How does a binder grip a surface where greasy side chains lie right beside charged ones? It must cover the hydrophobic patches without burying a charge that has no partner. That is the problem on archease from Bacteria candidate phyla, and our binder is a nanobody.

Target: MEYRLLDDTGDLGIEVKGEDFSKLFENLGNSIYDIMLKREDVFISKIERDTLKEDSLEDLLIKFSNMIIYKLECKRFVGKIVKADFKKSKKFFVVDYKIFGERFVPSRHFIKNVFKAATYHNFEMVEDEKYKKVKIYFDL

Starting nanobody: QVQLQESGGGLVQAGGSLRLSCAVSGISVSYFLMYWYRQAPGKQRELVAIIWRGGPTDYADSAKGRFTISRDNTKNTVYLQMDNLKPEDTAVYYCNALLGLRNYWGQGTQVTVSS

Here is the predicted structure of the unmutated complex.
């Protein structure tokens, strides 16, 4: 299990870990899809990919999370596998992502939960030699 | 307290039309991902139509071209317009609303299509 649900009133939080930042982004993305939908019913026929850039890691993590929510709600894209490649340049934090999945199919896909947005509320990040950890809360 | 109340079901001849309504109370319908499901006797419940919070709609193959889901925010109501009804559309139709972790169901309304 790559994530842990956090007990909170009115909002849903998740705690996600990774060995490095690339794995952290991958685990975060996969966790969000696992919470939102029944991933075992999703097939792979399409890849959504792009590069996201921000001045801070917190902003990048929140932007990445909101991108996933946007793709479901607005593009009706359902993700099965998230891959990510994280880079830090002098001034920027960058993630190149690929999301393997497909267009929503009403007869086959099941939406378990919907979110309005990932928020900065109670955001936490821990970094040490062994792992990176993030807590992110979602508005419902 | 959020509650869903379906109405508009009944008996109709094949080729006819019905409009189902799902009145939502307690919170604005615009916050929900809204569904219509149906369940025929001895069958599993199946999705018929979905209206996403932003307005896009999707339909099961059996409903495409004949059924239309819509939302009226001023009446806080979701509709299912069913045209060119067939006997195989006979089922109890359920309204379903999803917000975050919470899933709300109506009691269902019977639609019976005679040949």
């Amino acid at each position: 299990m790559e994530y842990r649900l956090l007990d909170d009133t009115g909002d849903l939080g998740i705690e996600v870990k990774g060995e490095d930042f690339s794995k952290l982004f991958e685990n975060l993305g996969n966790s969000i899809y696992d919470i939102m939908l029944k991933r075992e019913d999703v097939f792979i026929s399409k890849i959504e990919r792009d590069t996201l850039k921000e001045d801070s890691l917190e902003d990048l993590l929140i932007k990445f999370s909101n991108m996933i929510i946007y793709k479901l709600e607005c593009k009706r894209f359902v993700g099965k596998i998230v891959k990510a490649d994280f880079k830090k340049s002098k001034k920027f934090f960058v993630v190149d992502y690929k999301i393997f999945g497909e267009r929503f199919v009403p007869s086959r896909h099941f939406i378990k939960n919907v979110f309005k947005a990932a928020t900065y509320h109670n955001f936490e990040m821990v970094e040490d030699e062994k792992y990176k950890k993030v807590k992110i809360y979602f508005d419902l | 307290q959020v509650q869903l109340q379906e109405s508009g079901g009944g008996l109709v001849q094949a080729g006819g039309s019905l409009r189902l309504s799902c009145a939502v109370s307690g919170i604005s319908v615009s916050y929900f991902l809204m569904y219509w499901y149906r369940q025929a006797p001895g069958k599993q419940r199946e999705l018929v139509a979905i209206i996403w919070r932003g307005g896009p709609t999707d339909y099961a193959d059996s409903a495409k071209g004949r059924f239309t889901i819509s939302r009226d925010n001023t009446k806080n109501t979701v509709y299912l317009q069913m045209d060119n009804l067939k006997p195989e559309d006979t089922a109890v139709y359920y309204c379903n609303a999803l917000l975050g972790l919470r899933n709300y169901w109506g009691q269902g309304t019977q639609v019976t299509v005679s040949s």

Numbering runs sequentially along each chain, with no antibody scheme. All the structures and binding effects here are computed, not measured.

The target offers hydrophobic F104, I111 and V114 alongside charged E73, R76 and R103. The nanobody meets them with its binding loops, CDR1, CDR2 and CDR3. Every edit is to the nanobody, and each design is compared with its parent, the best design so far.

## Design 1

What is your best estimate: does W52R+L101V strengthen, weaken or preserve binding? It weakens it greatly, by this estimate. In the parent, CDR2's W52 lies against the target's L72, E73, R76, F104 and I111, while CDR3's L101 touches the target's L12 and N113. The variant has no reliably placed complex. Arginine probably substitutes badly for a broad aromatic ring, especially beside another arginine.

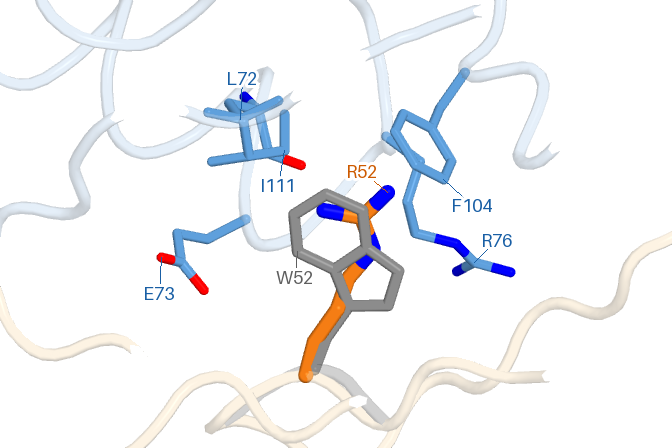
W52R overlaid on the parent's pose, with the old side chain gray, the new one orange, and target L72, E73, R76, F104 and I111 blue. Here and below, any dashes link polar atoms that lie close in one sampled model; the discussion ignores those that don't recur across predictions.

## Design 2

Is W52R+L101S a better binder, a worse one, or equivalent? A far worse one, as predicted. Again no trustworthy pose emerges. Swapping valine for small, polar serine at 101 rescues nothing, so suspicion falls on the shared W52R, though it is not tested alone.

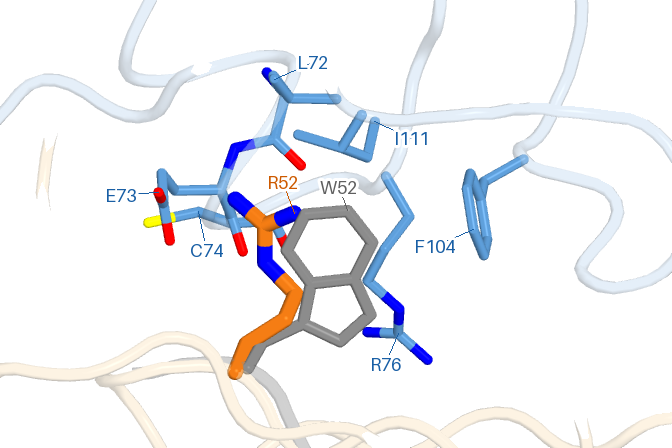
W52R overlaid on the parent's pose, near target L72, E73, R76, F104 and I111.

## Design 3

Does W52K+T57W strengthen binding? No, predicted binding gets much weaker. The binding arrangement becomes uncertain. Lysine removes the ring at 52, and a new tryptophan at 57, where threonine only grazes the target's R76, apparently cannot stand in for it.

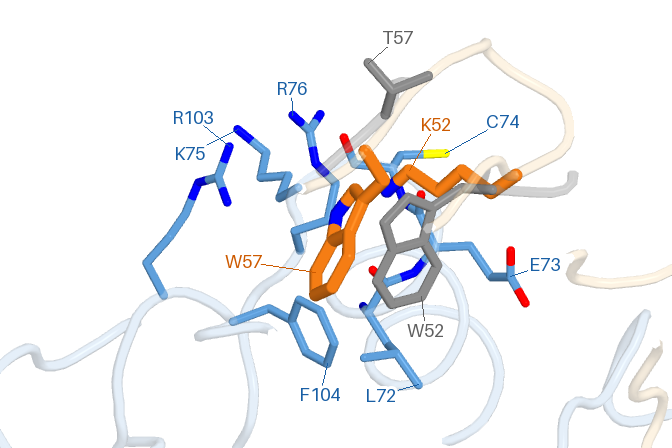
W52K+T57W overlaid on the parent's pose, near target E73, R76, R103 and F104.

## Design 4

Which word fits R53D+L98Y, stronger or weaker? Much weaker, in the model. The parent's R53, in CDR2, forms a salt bridge with the target's E73 and a hydrogen bond to its F115 backbone. CDR3's L98 rests on the target's stretch from I111 to V114. No dependable pose remains. Aspartate may repel E73, tyrosine may crowd that stretch, or both.

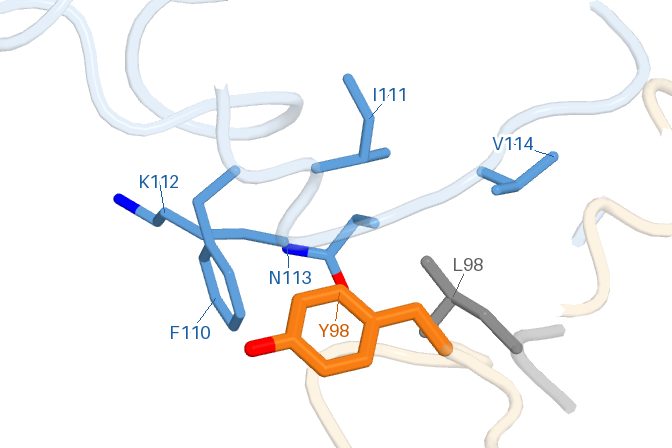
L98Y beside target I111, K112, N113 and V114.

## Design 5

How does W52D+L99F look for binding? Poor; predicted binding deteriorates sharply. The complex cannot be placed with confidence, so we cannot see whether phenylalanine keeps L99's contact with the target's L140. With both charges now faring badly at 52, losing the ring seems the common problem.

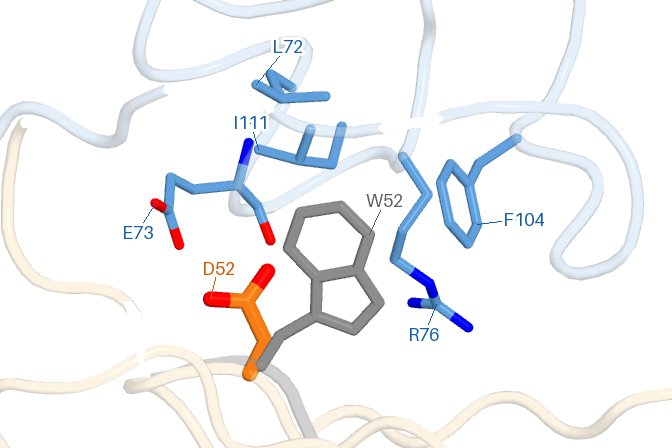
W52D overlaid on the parent's pose, near target L72, E73, R76, F104 and I111.

## Design 6

What does L99R+L101S do to recognition of the target? Predicted recognition improves greatly. In CDR3, position 101 trades leucine's packing on the target's L12 and N113 for a backbone hydrogen bond to N113. R99 only brushes the target's L140, and the binder's L98 loses touch with N113. Shedding two leucines may let the loop settle more favorably, but these contacts hardly explain so large a gain. Both edits go into the new parent.

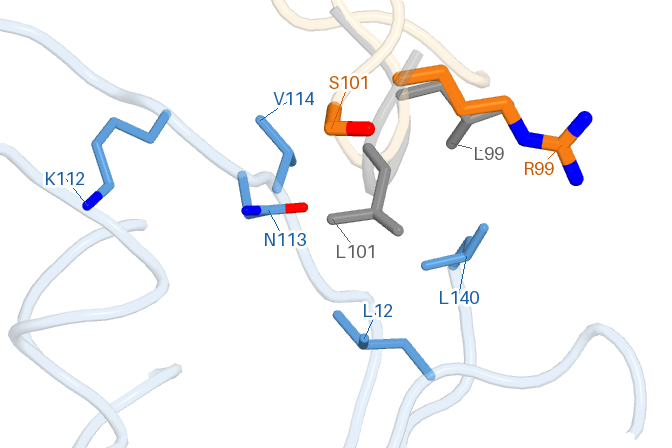
L99R+L101S near target L12, N113, V114 and L140.

## Design 7

Would you expect L33I+L98V to strengthen, weaken or preserve binding? It weakens it substantially, by this estimate. CDR1's L33 and CDR3's L98 both cover the target's I111 and V114, and the variant has no credible pose. The replacements remain hydrophobic but branch closer to the backbone, so shape and reach probably matter here.

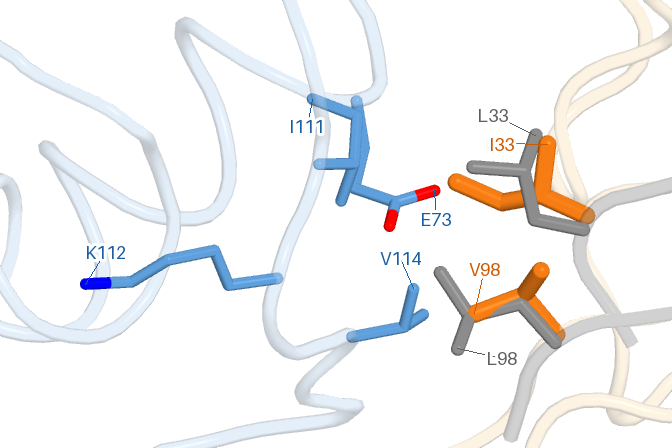
L33I+L98V beside target I111, K112 and V114.

## Design 8

How do you rate L33R+G100S: better, worse or equivalent? Far worse, by prediction. No pose is convincing. Arginine would bring charge to the target's hydrophobic I111 and V114. Serine may also disturb CDR3 where the parent's G100 makes a backbone-to-backbone hydrogen bond with V114.

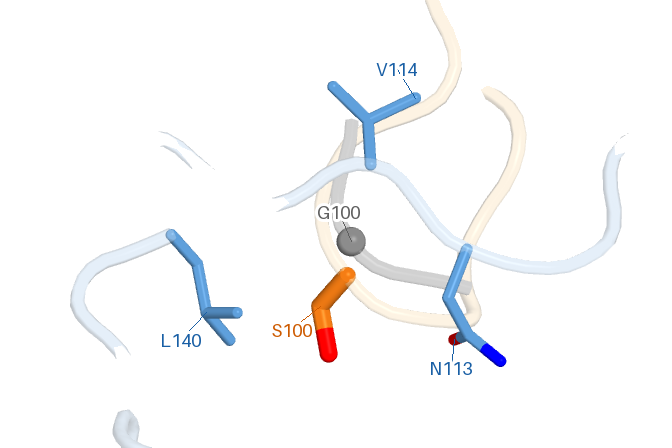
G100S near target N113, V114 and L140.

## Design 9

Does S30D+G54A strengthen binding? Yes, predicted binding is stronger. Glycine at 54 has no steady contact, whereas alanine packs against the target's E73 and may also stiffen CDR2. The binder's D58 loses some packing on the target's R76. CDR1's position 30 makes no lasting contact before or after, so alanine is the more visible explanation, though not an isolated one. Both edits are carried forward.

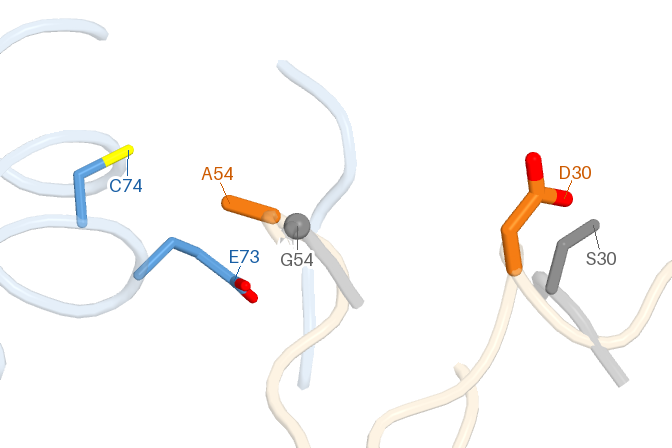
S30D+G54A, with target E73 and C74.

## Design 10

Is Y31R+R53L stronger or weaker? Stronger, in the model. Where CDR1's tyrosine has no steady contact, R31 forms a salt bridge with the target's D139 and a hydrogen bond to its L140 backbone. It also lies against the target's K116, despite their like charges.

L53 gives up arginine's contacts with the target's F115 and K116, keeps a backbone hydrogen bond to E73, and packs on E73 and V114. The binder's A54 stops packing on E73. The new polar anchor plausibly outweighs these losses, and this pair joins the parent.

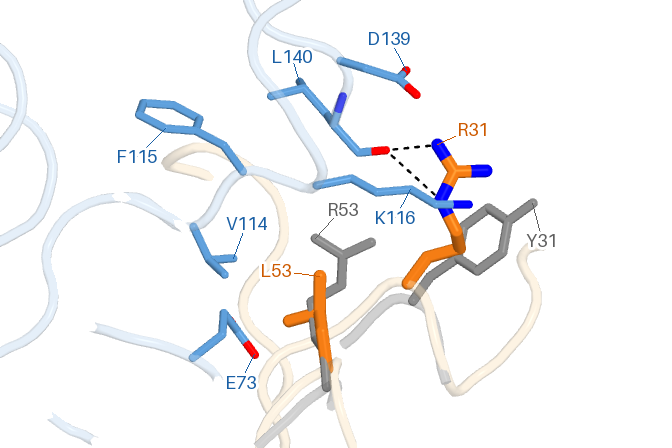
Y31R+R53L among target E73, V114, F115, K116, D139 and L140.

## Design 11

What is the outlook for Y59V+S101V? Poor; predicted binding falls steeply. CDR2's position 59 skims the target's P106 either way. V101 loses the backbone hydrogen bond to the target's N113, and the binder's R31 loses its bridge to D139. Branching at 101 may shift the loop, with effects beyond it.

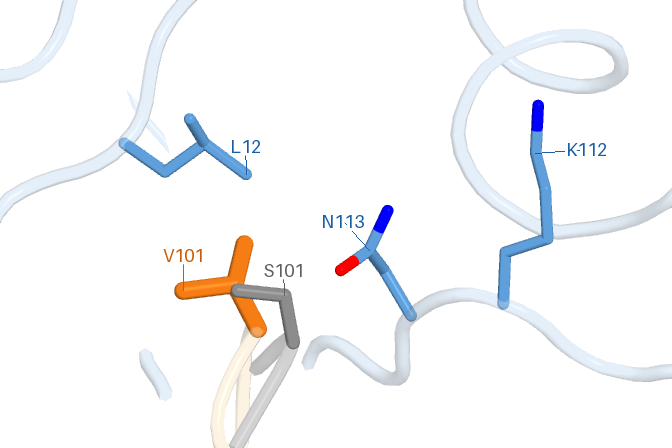
S101V near target L12, K112 and N113.

## Design 12

How does P56R+G100S affect recognition? Predicted recognition suffers badly. CDR2's P56 rests on the target's R76. Arginine adds hydrogen bonds to the target's L72 and E73 backbones, but sets a positive charge beside R76. S100 loses the backbone bond to the target's V114, the binder's L98 slips off V114, and D58 loses its salt bridge to R103. The new bonds apparently cannot repay this.

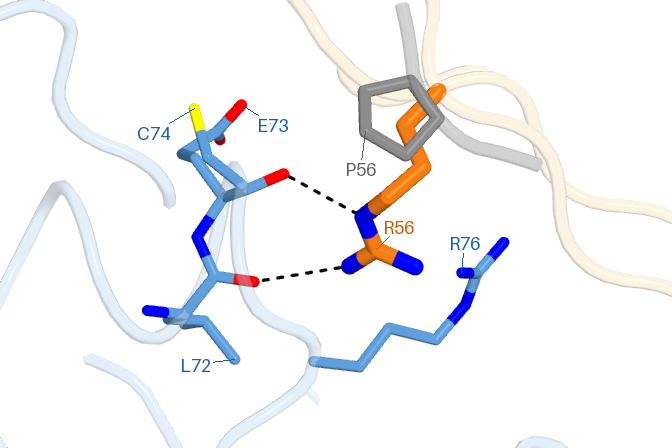
P56R beside target L72, E73, C74 and R76.

## Design 13

Should Y35E+Y59P strengthen, weaken or preserve binding? It weakens it markedly, by this estimate. CDR1's position 35 loses a faint contact with the target's I111, while 59 still grazes P106. Yet the binder's R31 loses its bonds to the target's D139 and L140. The local contacts explain little; perhaps these tyrosines support the nanobody's shape.

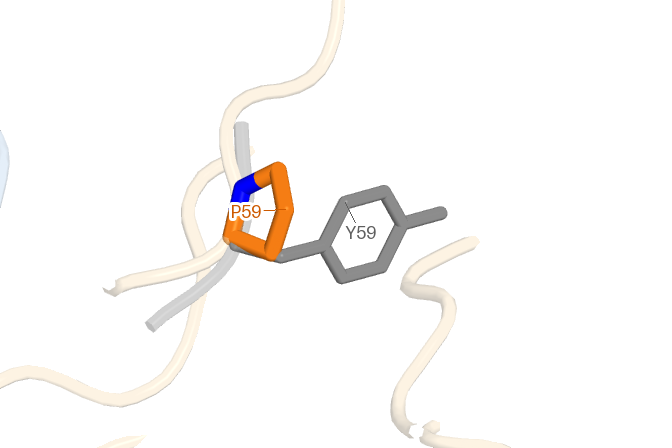
Y59P, with no target residue near enough to draw.

## Design 14

Is I50Y+P56N better, worse or equivalent as a binder? It is predicted to be much worse. In CDR2, Y50 keeps isoleucine's contact with the target's F104 and also reaches P106. But N56 scarcely meets the target's R76, and the binder's W52 loses R76 too. Extra bulk or the loss of proline's rigidity may displace the loop.

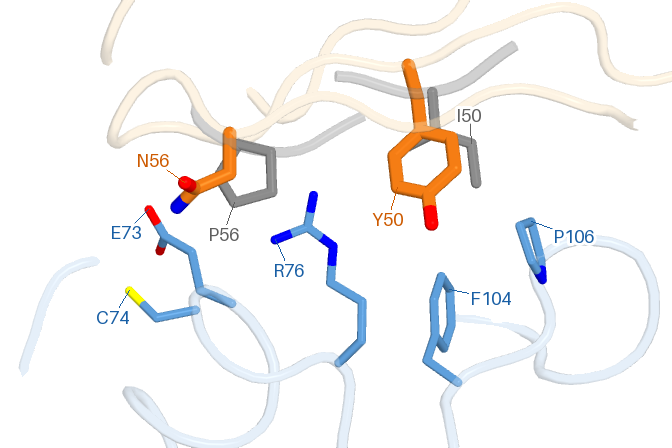
I50Y+P56N near target E73, R76, F104 and P106.

## Design 15

Does R31E+P56E strengthen binding? No, computed binding gets far weaker. E56 gains a salt bridge to the target's R76, but the binder's T57 loses its backbone hydrogen bond to that residue. E31 forfeits the bonds to the target's D139 and L140 and only skirts K116. One attractive charge pair seems too little compensation.

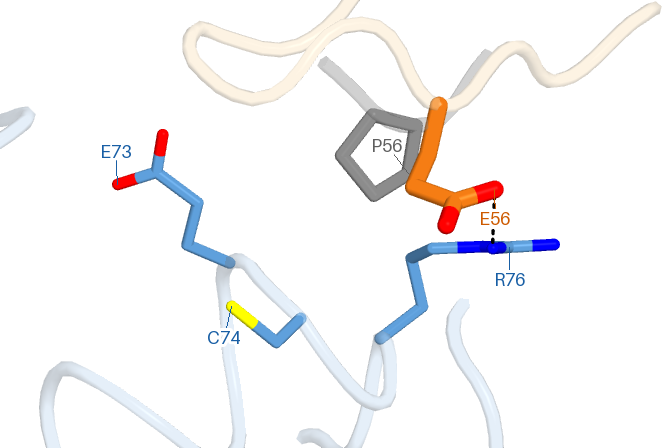
P56E beside target E73, C74 and R76.

## Design 16

Stronger or weaker for P56K+S101I? Far weaker, as modelled. I101 keeps the backbone bond to the target's N113 and adds packing on L12 and N113. K56, however, puts like charge beside the target's R76, and the binder loses its T57 bond to R76, D58 bridge to R103 and L47 contact with P106. Positive, negative and neutral replacements at 56 have all accompanied large losses, hinting that proline's shape matters, although each has a partner edit.

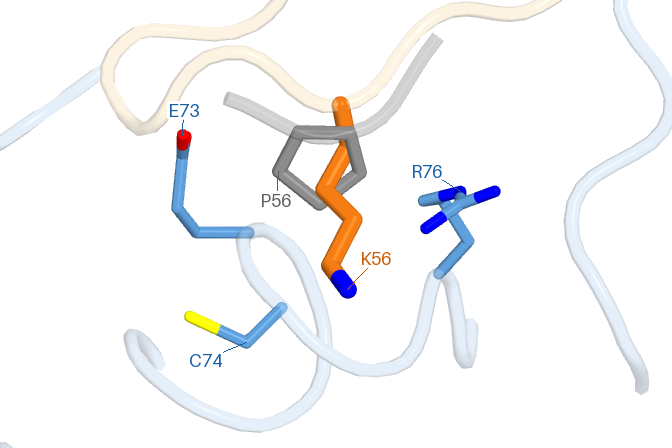
P56K beside target E73, C74 and R76.

## What the target wants

The best design is design 10, carrying S30D+Y31R+R53L+G54A+L99R+L101S. It is predicted to bind far better than the start, with a confidently modelled interface.

Final nanobody: QVQLQESGGGLVQAGGSLRLSCAVSGISVDRFLMYWYRQAPGKQRELVAIIWLAGPTDYADSAKGRFTISRDNTKNTVYLQMDNLKPEDTAVYYCNALRGSRNYWGQGTQVTVSS

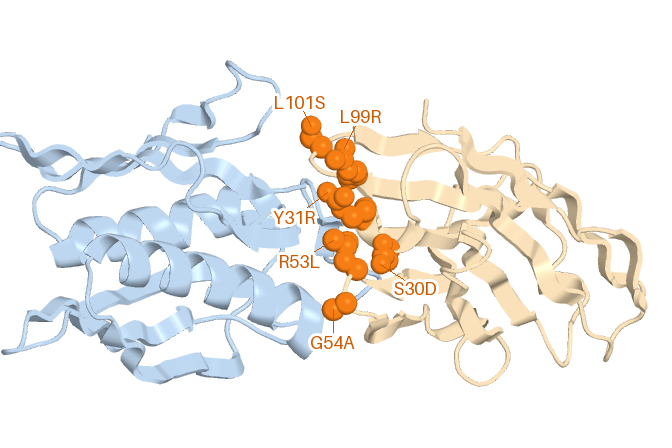
The final complex, with the target pale blue, the binder pale orange and side chains changed from the start as orange spheres.

The predictions favor a hydrophobic center: the binder's W52 spanning the target's L72, F104 and I111, I50 on F104, and leucines at 33 and 98 covering I111 and V114. Leucine at 53 also reaches V114.

Around that center, they favor matched charges, with the binder's R31 facing D139 and D58 facing R76 and R103. They also favor loops that keep their backbone hydrogen bonds: the binder's L53 and A54 to E73, T57 to R76, G100 to V114 and S101 to N113. That suggests keeping proline at 56, glycine at 100 and small residues at 54 and 101, with arginine accommodated at 99.

They disfavor charge at 33 or 52, acids at 31 or 53, reshaped side chains at 33, 50 or 98, and replacing the tyrosines at 35 and 59. Because edits come in pairs, each single-position preference remains an inference, but a new contact rarely appears to be worth disturbing those already in place.